# Substitutions in a minibinder against a Myxococcia sulfotransferase domain

The target is a sulfotransferase domain-containing protein from Myxococcia.

Target sequence: MRPIKIDTTSELLLGATGRALGAAADALDLAVRNLENVRRIANFLRGRMEFRVRPSDVFISSYPRSGTTLTQWILYLLTHEAQPDPEHLTKVSPWFERSLAIGEVTAADLERFPSPRVFKSHLPREWLPDGARYIYVERDPKDVLVSYFYFYRSYLGFHGSFDDFYRRFMEGRVQYGSWFDHVAGWRKRSTETDVLIVRYEDLVSDRKASIRRIVEFLGWERDERWIDRAVIESSFDAMKHRESVFDHATALLLERGVNQRTFLRAGLSGGAANEISEAQAREIRERSSLGRRPGIRRLAAFLQ

Starting minibinder: ISEEAARAALQEVRREVNQSFGPDPKMGALLRVLLTHLEEHPEDLYNINFLDDFMREHEDMLDSAF

Backbone model:
Amino acid sequence: MRPIKIDTTSELLLGATGRALGAAADALDLAVRNLENVRRIANFLRGRMEFRVRPSDVFISSYPRSGTTLTQWILYLLTHEAQPDPEHLTKVSPWFERSLAIGEVTAADLERFPSPRVFKSHLPREWLPDGARYIYVERDPKDVLVSYFYFYRSYLGFHGSFDDFYRRFMEGRVQYGSWFDHVAGWRKRSTETDVLIVRYEDLVSDRKASIRRIVEFLGWERDERWIDRAVIESSFDAMKHRESVFDHATALLLERGVNQRTFLRAGLSGGAANEISEAQAREIRERSSLGRRPGIRRLAAFLQ
Amino acid sequence: ISEEAARAALQEVRREVNQSFGPDPKMGALLRVLLTHLEEHPEDLYNINFLDDFMREHEDMLDSAF
């Protein structure tokens, strides 16, 4: 169907009508999203209230974009010797707060998971239930910033410049708030016997030693052959060959048919150095060294 | 979404909240305050910053409940 041939007056009326309809549609979308988020908050709180922790439960916790997927895969390999790949990591290692919020699982559904249960979470420690083990994955904030920028562009509708996003990140106006407060809050717990801090960079460059630390922390018994297999199968190349197990588009399709987007960015590259100015890098380093800032956490933001 | 549709949706959510949380004042308190606000000020459903600002202002209610 081709556009109607129209005169200047008709063109002006159609243009004005089109802009008014676009604005109304945007407003309606916002209202629907806010109502959905109210329901998602209720779902999360209900699930969190009803959830019963097991001593064997493991929470892989991090600020977004800090290597949670790699860690979830490592724990899958450590709990499933020579087993077929899962359809997606979310099927075996749910994103705790999101899966409850969107209604993908209920607390009753989680009771049917076999022990040990392994969860992903971006919550602050104080909002997770007590009585489990917690592996906190920490990543260089410069790399987090760059990865989060591209995630926002790909999946959250961000269209601004990197410098615009840098300001949002530094001010904590992103999902899960300030990286600096999030990390500081978890570091306060690093002397507790139920919390292990792991650096993403060590998971990549010194992976066998990192896996041994995890196995020892969890009190699991895994022979060297099993550990060596986990090291090999968690390499970048091995994970690249099974990309659909990990990618966000597959997870969204499983949730409710959300449109596909390109997931993979060169998140394993040194892209941070090319994106961040020296002044920005200095500011990040200075903020990281302060360590003691009150955190403001944005529960509602992670539910979108 | 019409004002009538928004009110009906909020009433449905309130019914679910009351059923789920019952007499527990701490766990459901945030949701009850949020729903009361939106019922009295449905224009805030169209405010892009509302939910983030509301959650920031009332985050201590969640800290208290957990």

All structures and binding effects here are predicted rather than measured, and may be mistaken.

## 1. R56D

With R56D, in helix 4, the design is expected to be a stronger binder than the starting sequence. The binder's R56 has no stable contact with the target, whereas D56 rests against target I296 and forms a salt bridge with target R298. This target loop carries neighboring arginines, so trading a positive side chain for a negative one probably turns an unfavorable charge pairing into an attraction. R56D is carried forward, and this design becomes the baseline for comparison.

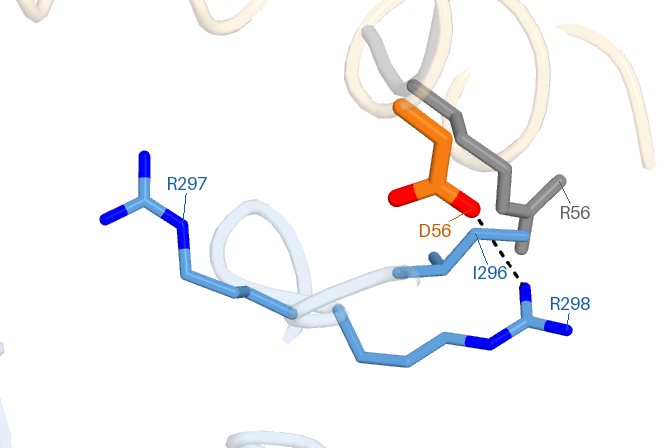
R56D, with the old side chain in gray, the new one in orange, and target I296, R297 and R298 in blue. Dashes in these pictures mark polar contacts in a single prediction; the discussion ignores those that don't recur across predictions.

## 2. N47T

N47T, in the loop between helices 3 and 4, is expected to give a much weaker binder than the baseline. The binder's N47 makes a backbone hydrogen bond with target N34; with threonine, the complex cannot be modelled reliably. A backbone bond can still depend on the side chain: asparagine readily adopts turn geometries that are difficult for the β-branched threonine. A distorted loop is therefore one possible cause. N47 stays.

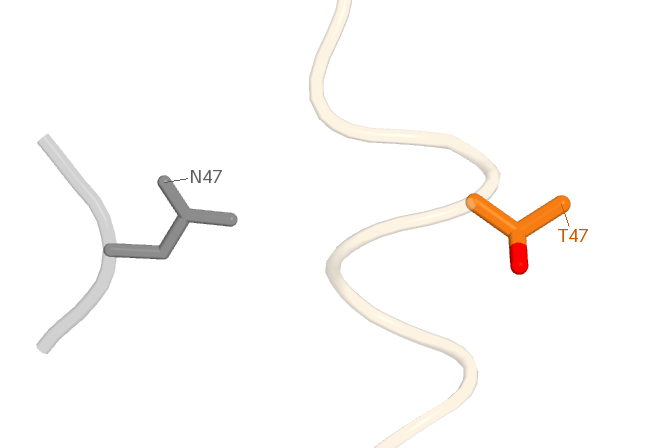
N47T, laid onto the baseline's pose, with no target residue near enough to be drawn.

## 3. M27R

Placing M27R in helix 2 is expected to weaken the binder greatly. The binder's M27 lies against target L45 and M49, while R27 keeps only M49. Elsewhere, binder L51 loses target I41 and binder L62 loses target L45, although helix 4 gains contacts with target R298 and L299. The likely problem is that a charged group replaces a flexible, nonpolar side chain on a hydrophobic patch, where shedding its bound water is costly. The baseline keeps M27.

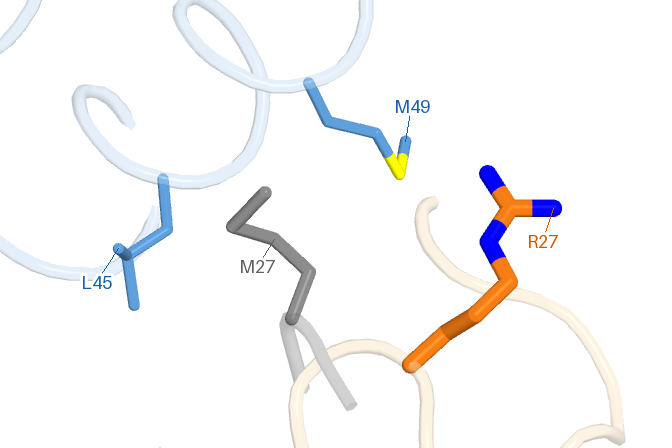
M27R beside target L45 and M49.

## 4. M27K/E59A

The M27K/E59A design is expected to be a weaker binder. The binder's K27 holds neither target L45 nor M49, consistent with a positive charge being unsuitable there. In helix 4, A59 still touches target R297 but cannot form the salt bridge that E59 makes. Some new packing appears, but the bond from binder N47 to target N34 and the salt bridge from binder D56 to target R298 both disappear. Since the substitutions arrive together, the loss cannot be assigned to either alone. The pair is not kept.

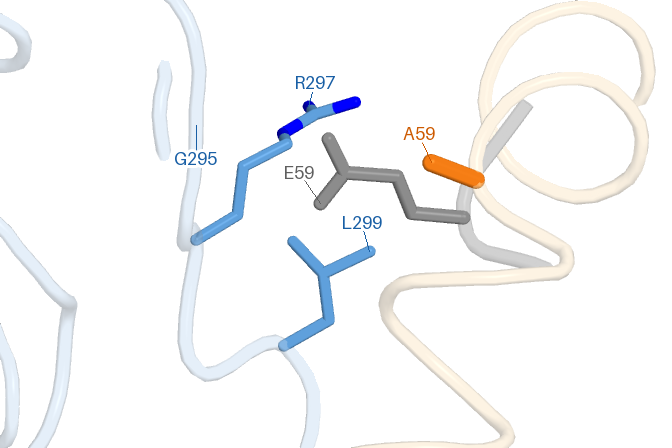
The E59A substitution with target G295, R297 and L299.

## 5. I1W

A weaker binder is expected from I1W, at the binder's N-terminus. Both isoleucine and tryptophan contact target L28, so the larger ring finds no additional steady partner. The only other change is a new hydrogen bond from binder E59 to the backbone of target R297. These contacts do not explain the decline, and I1 is retained.

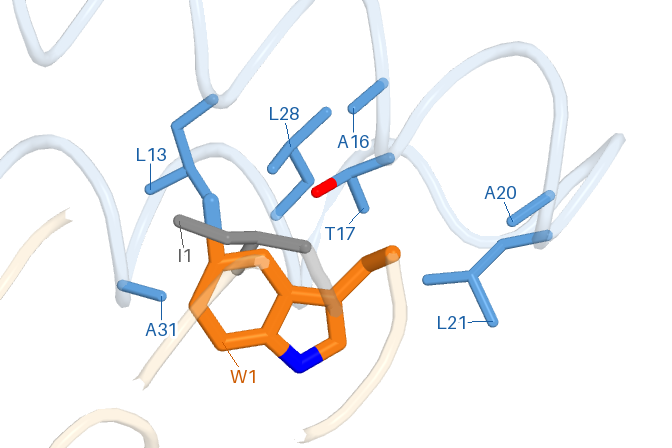
I1W among target residues including L13, T17, L21, L28 and A31.

## 6. L38M/L51F

Combining substitutions in helices 2 and 4, L38M/L51F is expected to be a weaker binder. Binder position 38 only grazes target V38, as either leucine or methionine. The binder's L51 sits against target N37 and I41, and F51 extends this to target N34 and V38. Meanwhile, binder D56 loses its salt bridge with target R298.

The bulkier ring may shift helix 4 at the expense of that bridge, though an effect of L38M cannot be excluded. Touching more of the target does not necessarily mean fitting it better. The baseline is unchanged.

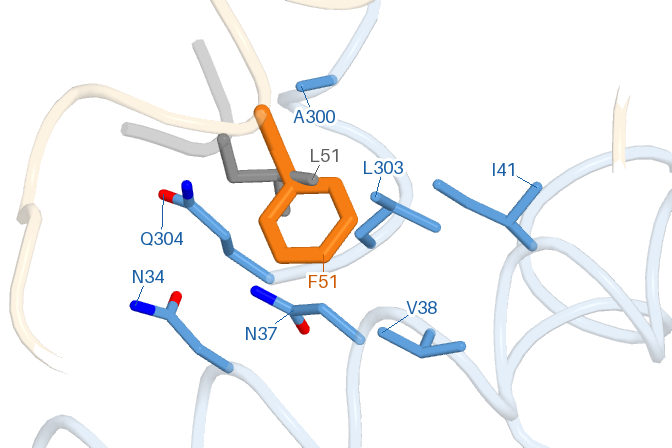
L51F with surrounding target residues, including N34, N37, V38 and I41.

## 7. F66Y

F66Y, at the binder's C-terminus, is expected to make a much weaker binder. The binder's F66 nestles among target F44, L45, R48 and W127, but the tyrosine design has no dependable placement on the target. Tyrosine adds only a hydroxyl group, which suggests that this largely nonpolar site lacks either room for it or a hydrogen-bond partner. F66 stays.

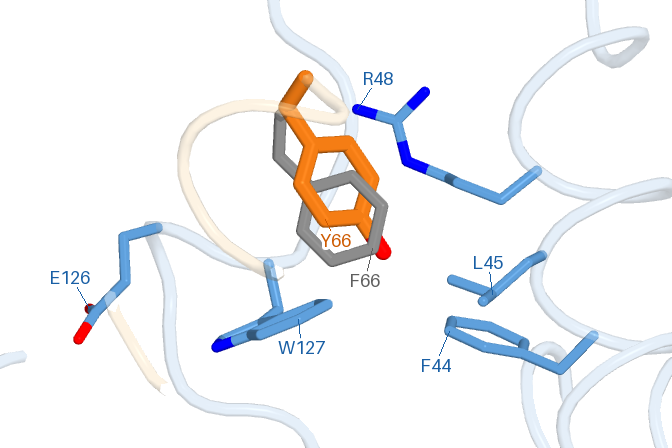
F66Y with target F44, L45, R48, E126 and W127.

## 8. F21V/L34V

A much weaker binder is expected with F21V/L34V. In the baseline, binder F21 reaches from the loop after helix 1 to cover target L45, R46 and M49, and binder L34 in helix 2 meets target V38. The substituted design yields no trustworthy binding arrangement. Valine is still hydrophobic, but it is shorter than either original residue and less favorable in a helix than leucine. Lost packing is a plausible cause, although the share of each position is unknown. Neither substitution is kept.

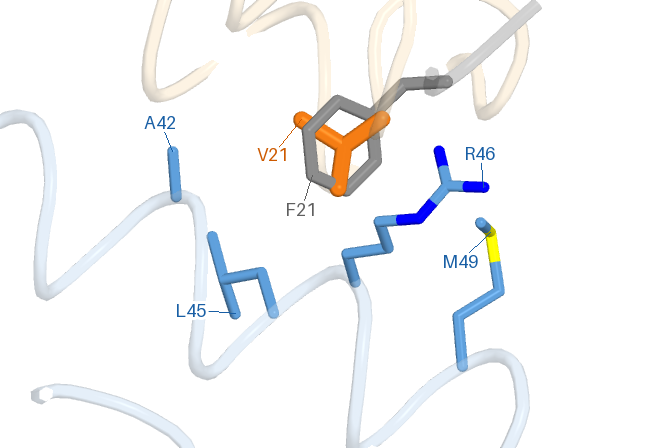
The F21V substitution near target A42, L45, R46 and M49.

## 9. E59W/D63M

E59W/D63M changes helix 4 and is expected to produce a much weaker binder. The binder's E59 and D63 both form salt bridges with target R297, and D63 also hydrogen-bonds to target W127. The new complex is too uncertain for its contacts to be read. Large, uncharged side chains cannot reproduce those salt bridges and may also crowd the target loop, but either substitution could be mainly responsible. The baseline stands.

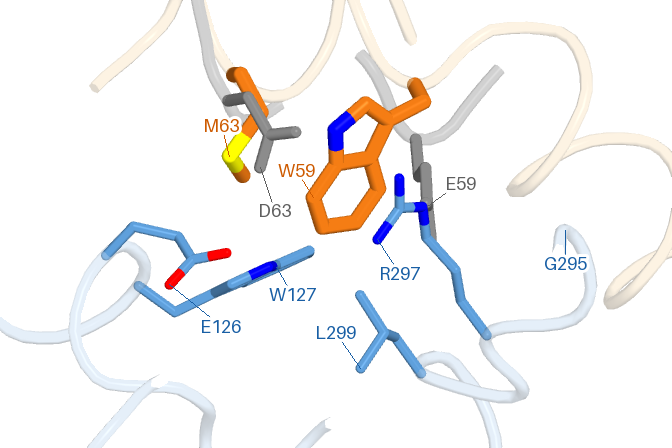
E59W/D63M with target E126, W127, G295, R297 and L299.

## 10. L30F

The design with L30F, in binder helix 2, is expected to be a stronger binder. Leucine here scarcely reaches target I41, whereas phenylalanine packs against it. Additional contacts appear between binder I1 and target V32 and between binder D52 and target R298, and binder D53 forms a salt bridge with that same arginine. The larger nonpolar side chain probably fills spare space beside the target helix and may help the rest of the binder settle. L30F joins R56D in the baseline.

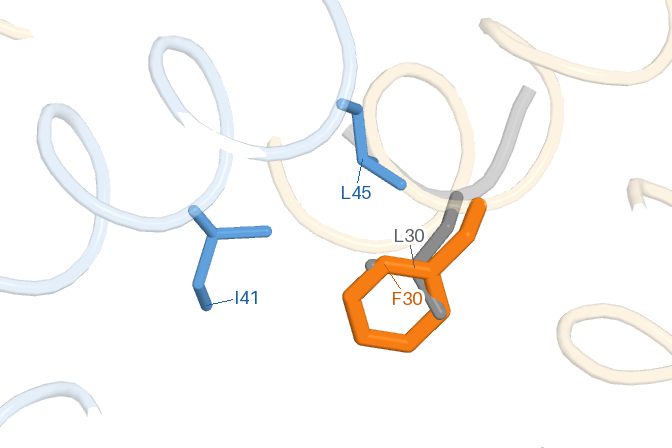
L30F next to target I41 and L45.

## 11. F66H

With F66H, the design is expected to be a much weaker binder than the new baseline. The binder's F66 contacts target F44, L45, R48 and W127, and with histidine no convincing bound position emerges. Histidine is aromatic, but smaller and more polar. Taken with F66Y, this suggests that an aromatic ring is not enough and that the site prefers a nonpolar one of phenylalanine's shape. F66 is again retained.

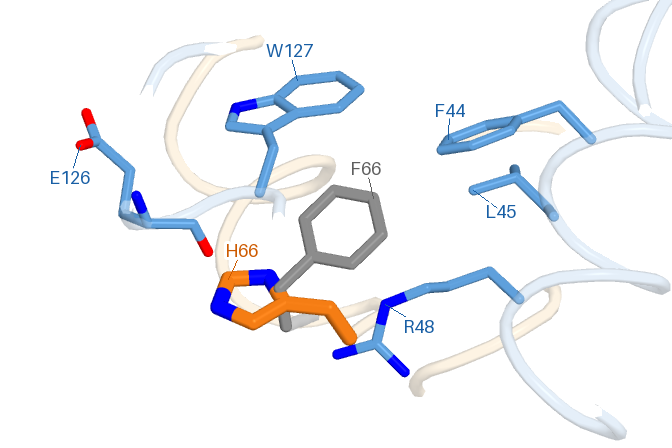
F66H among target F44, L45, R48, E126 and W127.

## 12. S20Y

S20Y, in helix 1, is expected to leave the binder about as strong as the baseline. Serine and tyrosine each touch target R46 and hydrogen-bond to it. Among the changes elsewhere, binder E12 gains a salt bridge with target R39, while binder D24 loses contact with target M49. The position seems to accept a small or large hydroxyl-bearing residue, with no clear return on the added bulk. S20 remains.

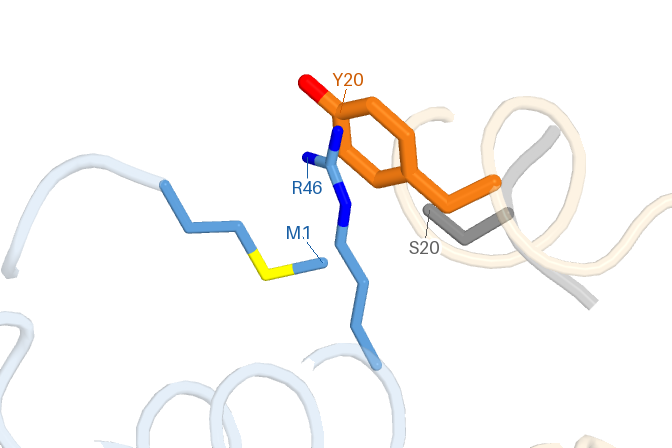
S20Y with target M1 and R46.

## 13. E3M

A binder of similar strength is expected from E3M, near the start of helix 1. Neither glutamate nor methionine makes a lasting contact with the target, which probably explains why removing the charge matters so little. Binder L45 gains packing with target N34 and binder D52 with target A300, while binder D24 loses target M49, without an evident net effect. E3M is not carried forward.

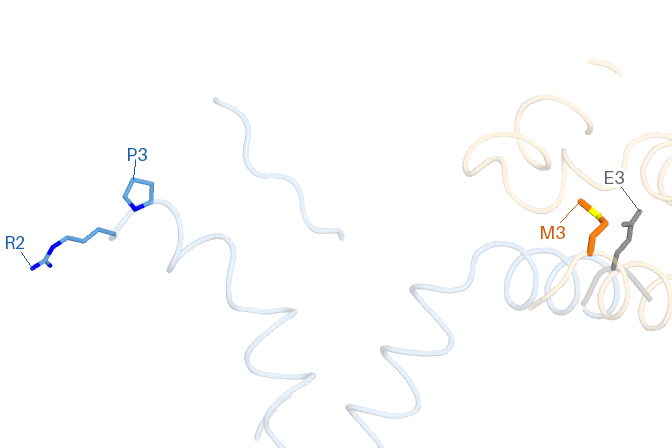
E3M near target R2 and P3.

## 14. P25N/E59A

The P25N/E59A design is expected to be a much stronger binder. In the loop before helix 2, binder P25 has no stable target contact, and N25 only brushes target M49. The binder's E59 forms salt bridges with target R292 and R297 and a hydrogen bond to the backbone of target G295; A59 retains just a faint contact with R297. Elsewhere, binder D52 gains a hydrogen bond to the backbone of target L299 and packs against target A300, while binder D24 loses target M49.

The contacts at the substituted positions do not explain so large a gain. Replacing proline may relax the binder's loop, or alanine may stabilize helix 4 and let it sit differently. E59A also appears in design 4, a predicted weaker binder, and neither substitution is tested alone, so the credit belongs to the pair. Both enter the baseline.

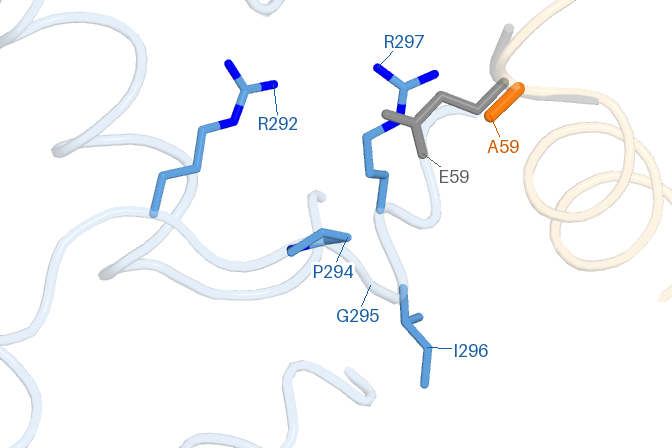
The E59A substitution beside target R292, P294, G295, I296 and R297.

## 15. I48E

With I48E, in the loop before helix 4, the design is expected to be a comparable binder to the baseline. Both isoleucine and glutamate lie against target L30. Glutamate's methylene groups may preserve that contact while its charged tip stays in water, an option often available at the rim of an interface. I48 is kept.

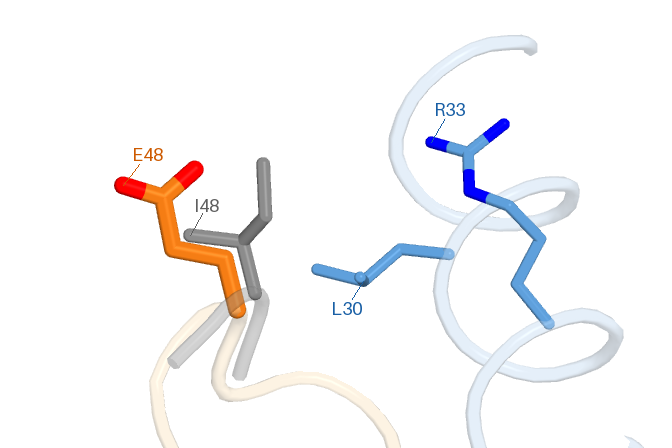
I48E with target L30 and R33.

## The final design

The best design overall is design 14, which carries P25N/L30F/R56D/E59A and is expected to be a much stronger binder than the starting sequence. Its interface is modelled with confidence.

Final minibinder: ISEEAARAALQEVRREVNQSFGPDNKMGAFLRVLLTHLEEHPEDLYNINFLDDFMDEHADMLDSAF

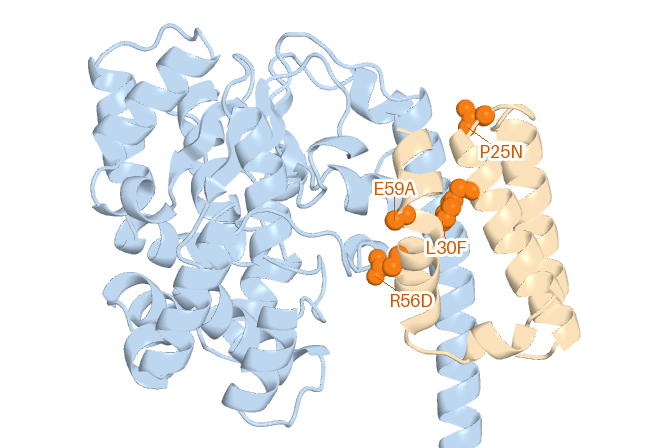
The final complex, with the target in pale blue, the binder in pale orange, and the P25N/L30F/R56D/E59A side chains as orange spheres.

## What this target wants from a binder

The predictions favor nonpolar coverage of the target's helical surface from A27 to M49. Binder A9, L10, L45 and Y46 cover the end around target A31 and L35, binder L31 and L34 the middle, and binder F21 and M27 the patch at target L45 and M49. Phenylalanine is favored over leucine at binder position 30, although its contact with target I41 is not among the steady ones in the final model. At binder position 66, phenylalanine is strongly preferred to tyrosine or histidine.

They also favor acidic side chains on helix 4, facing the target's arginine-bearing loop. In the final model, binder D52 pairs with target R298, binder D56 hydrogen-bonds to the loop's backbone, and binder D63 engages target R297 and W127. Binder position 59 need not be acidic, since alanine is favored there in combination with N25. Other polar links join binder N47 to target N34, binder E16 to target R39, and binder S20 to target R46.

On the binder, E3M, S20Y and I48E appear tolerated. The predictions argue against positive charge at position 27, threonine at 47, a more polar ring at 66 and tryptophan at 1, and against the combinations F21V/L34V, L38M/L51F and E59W/D63M.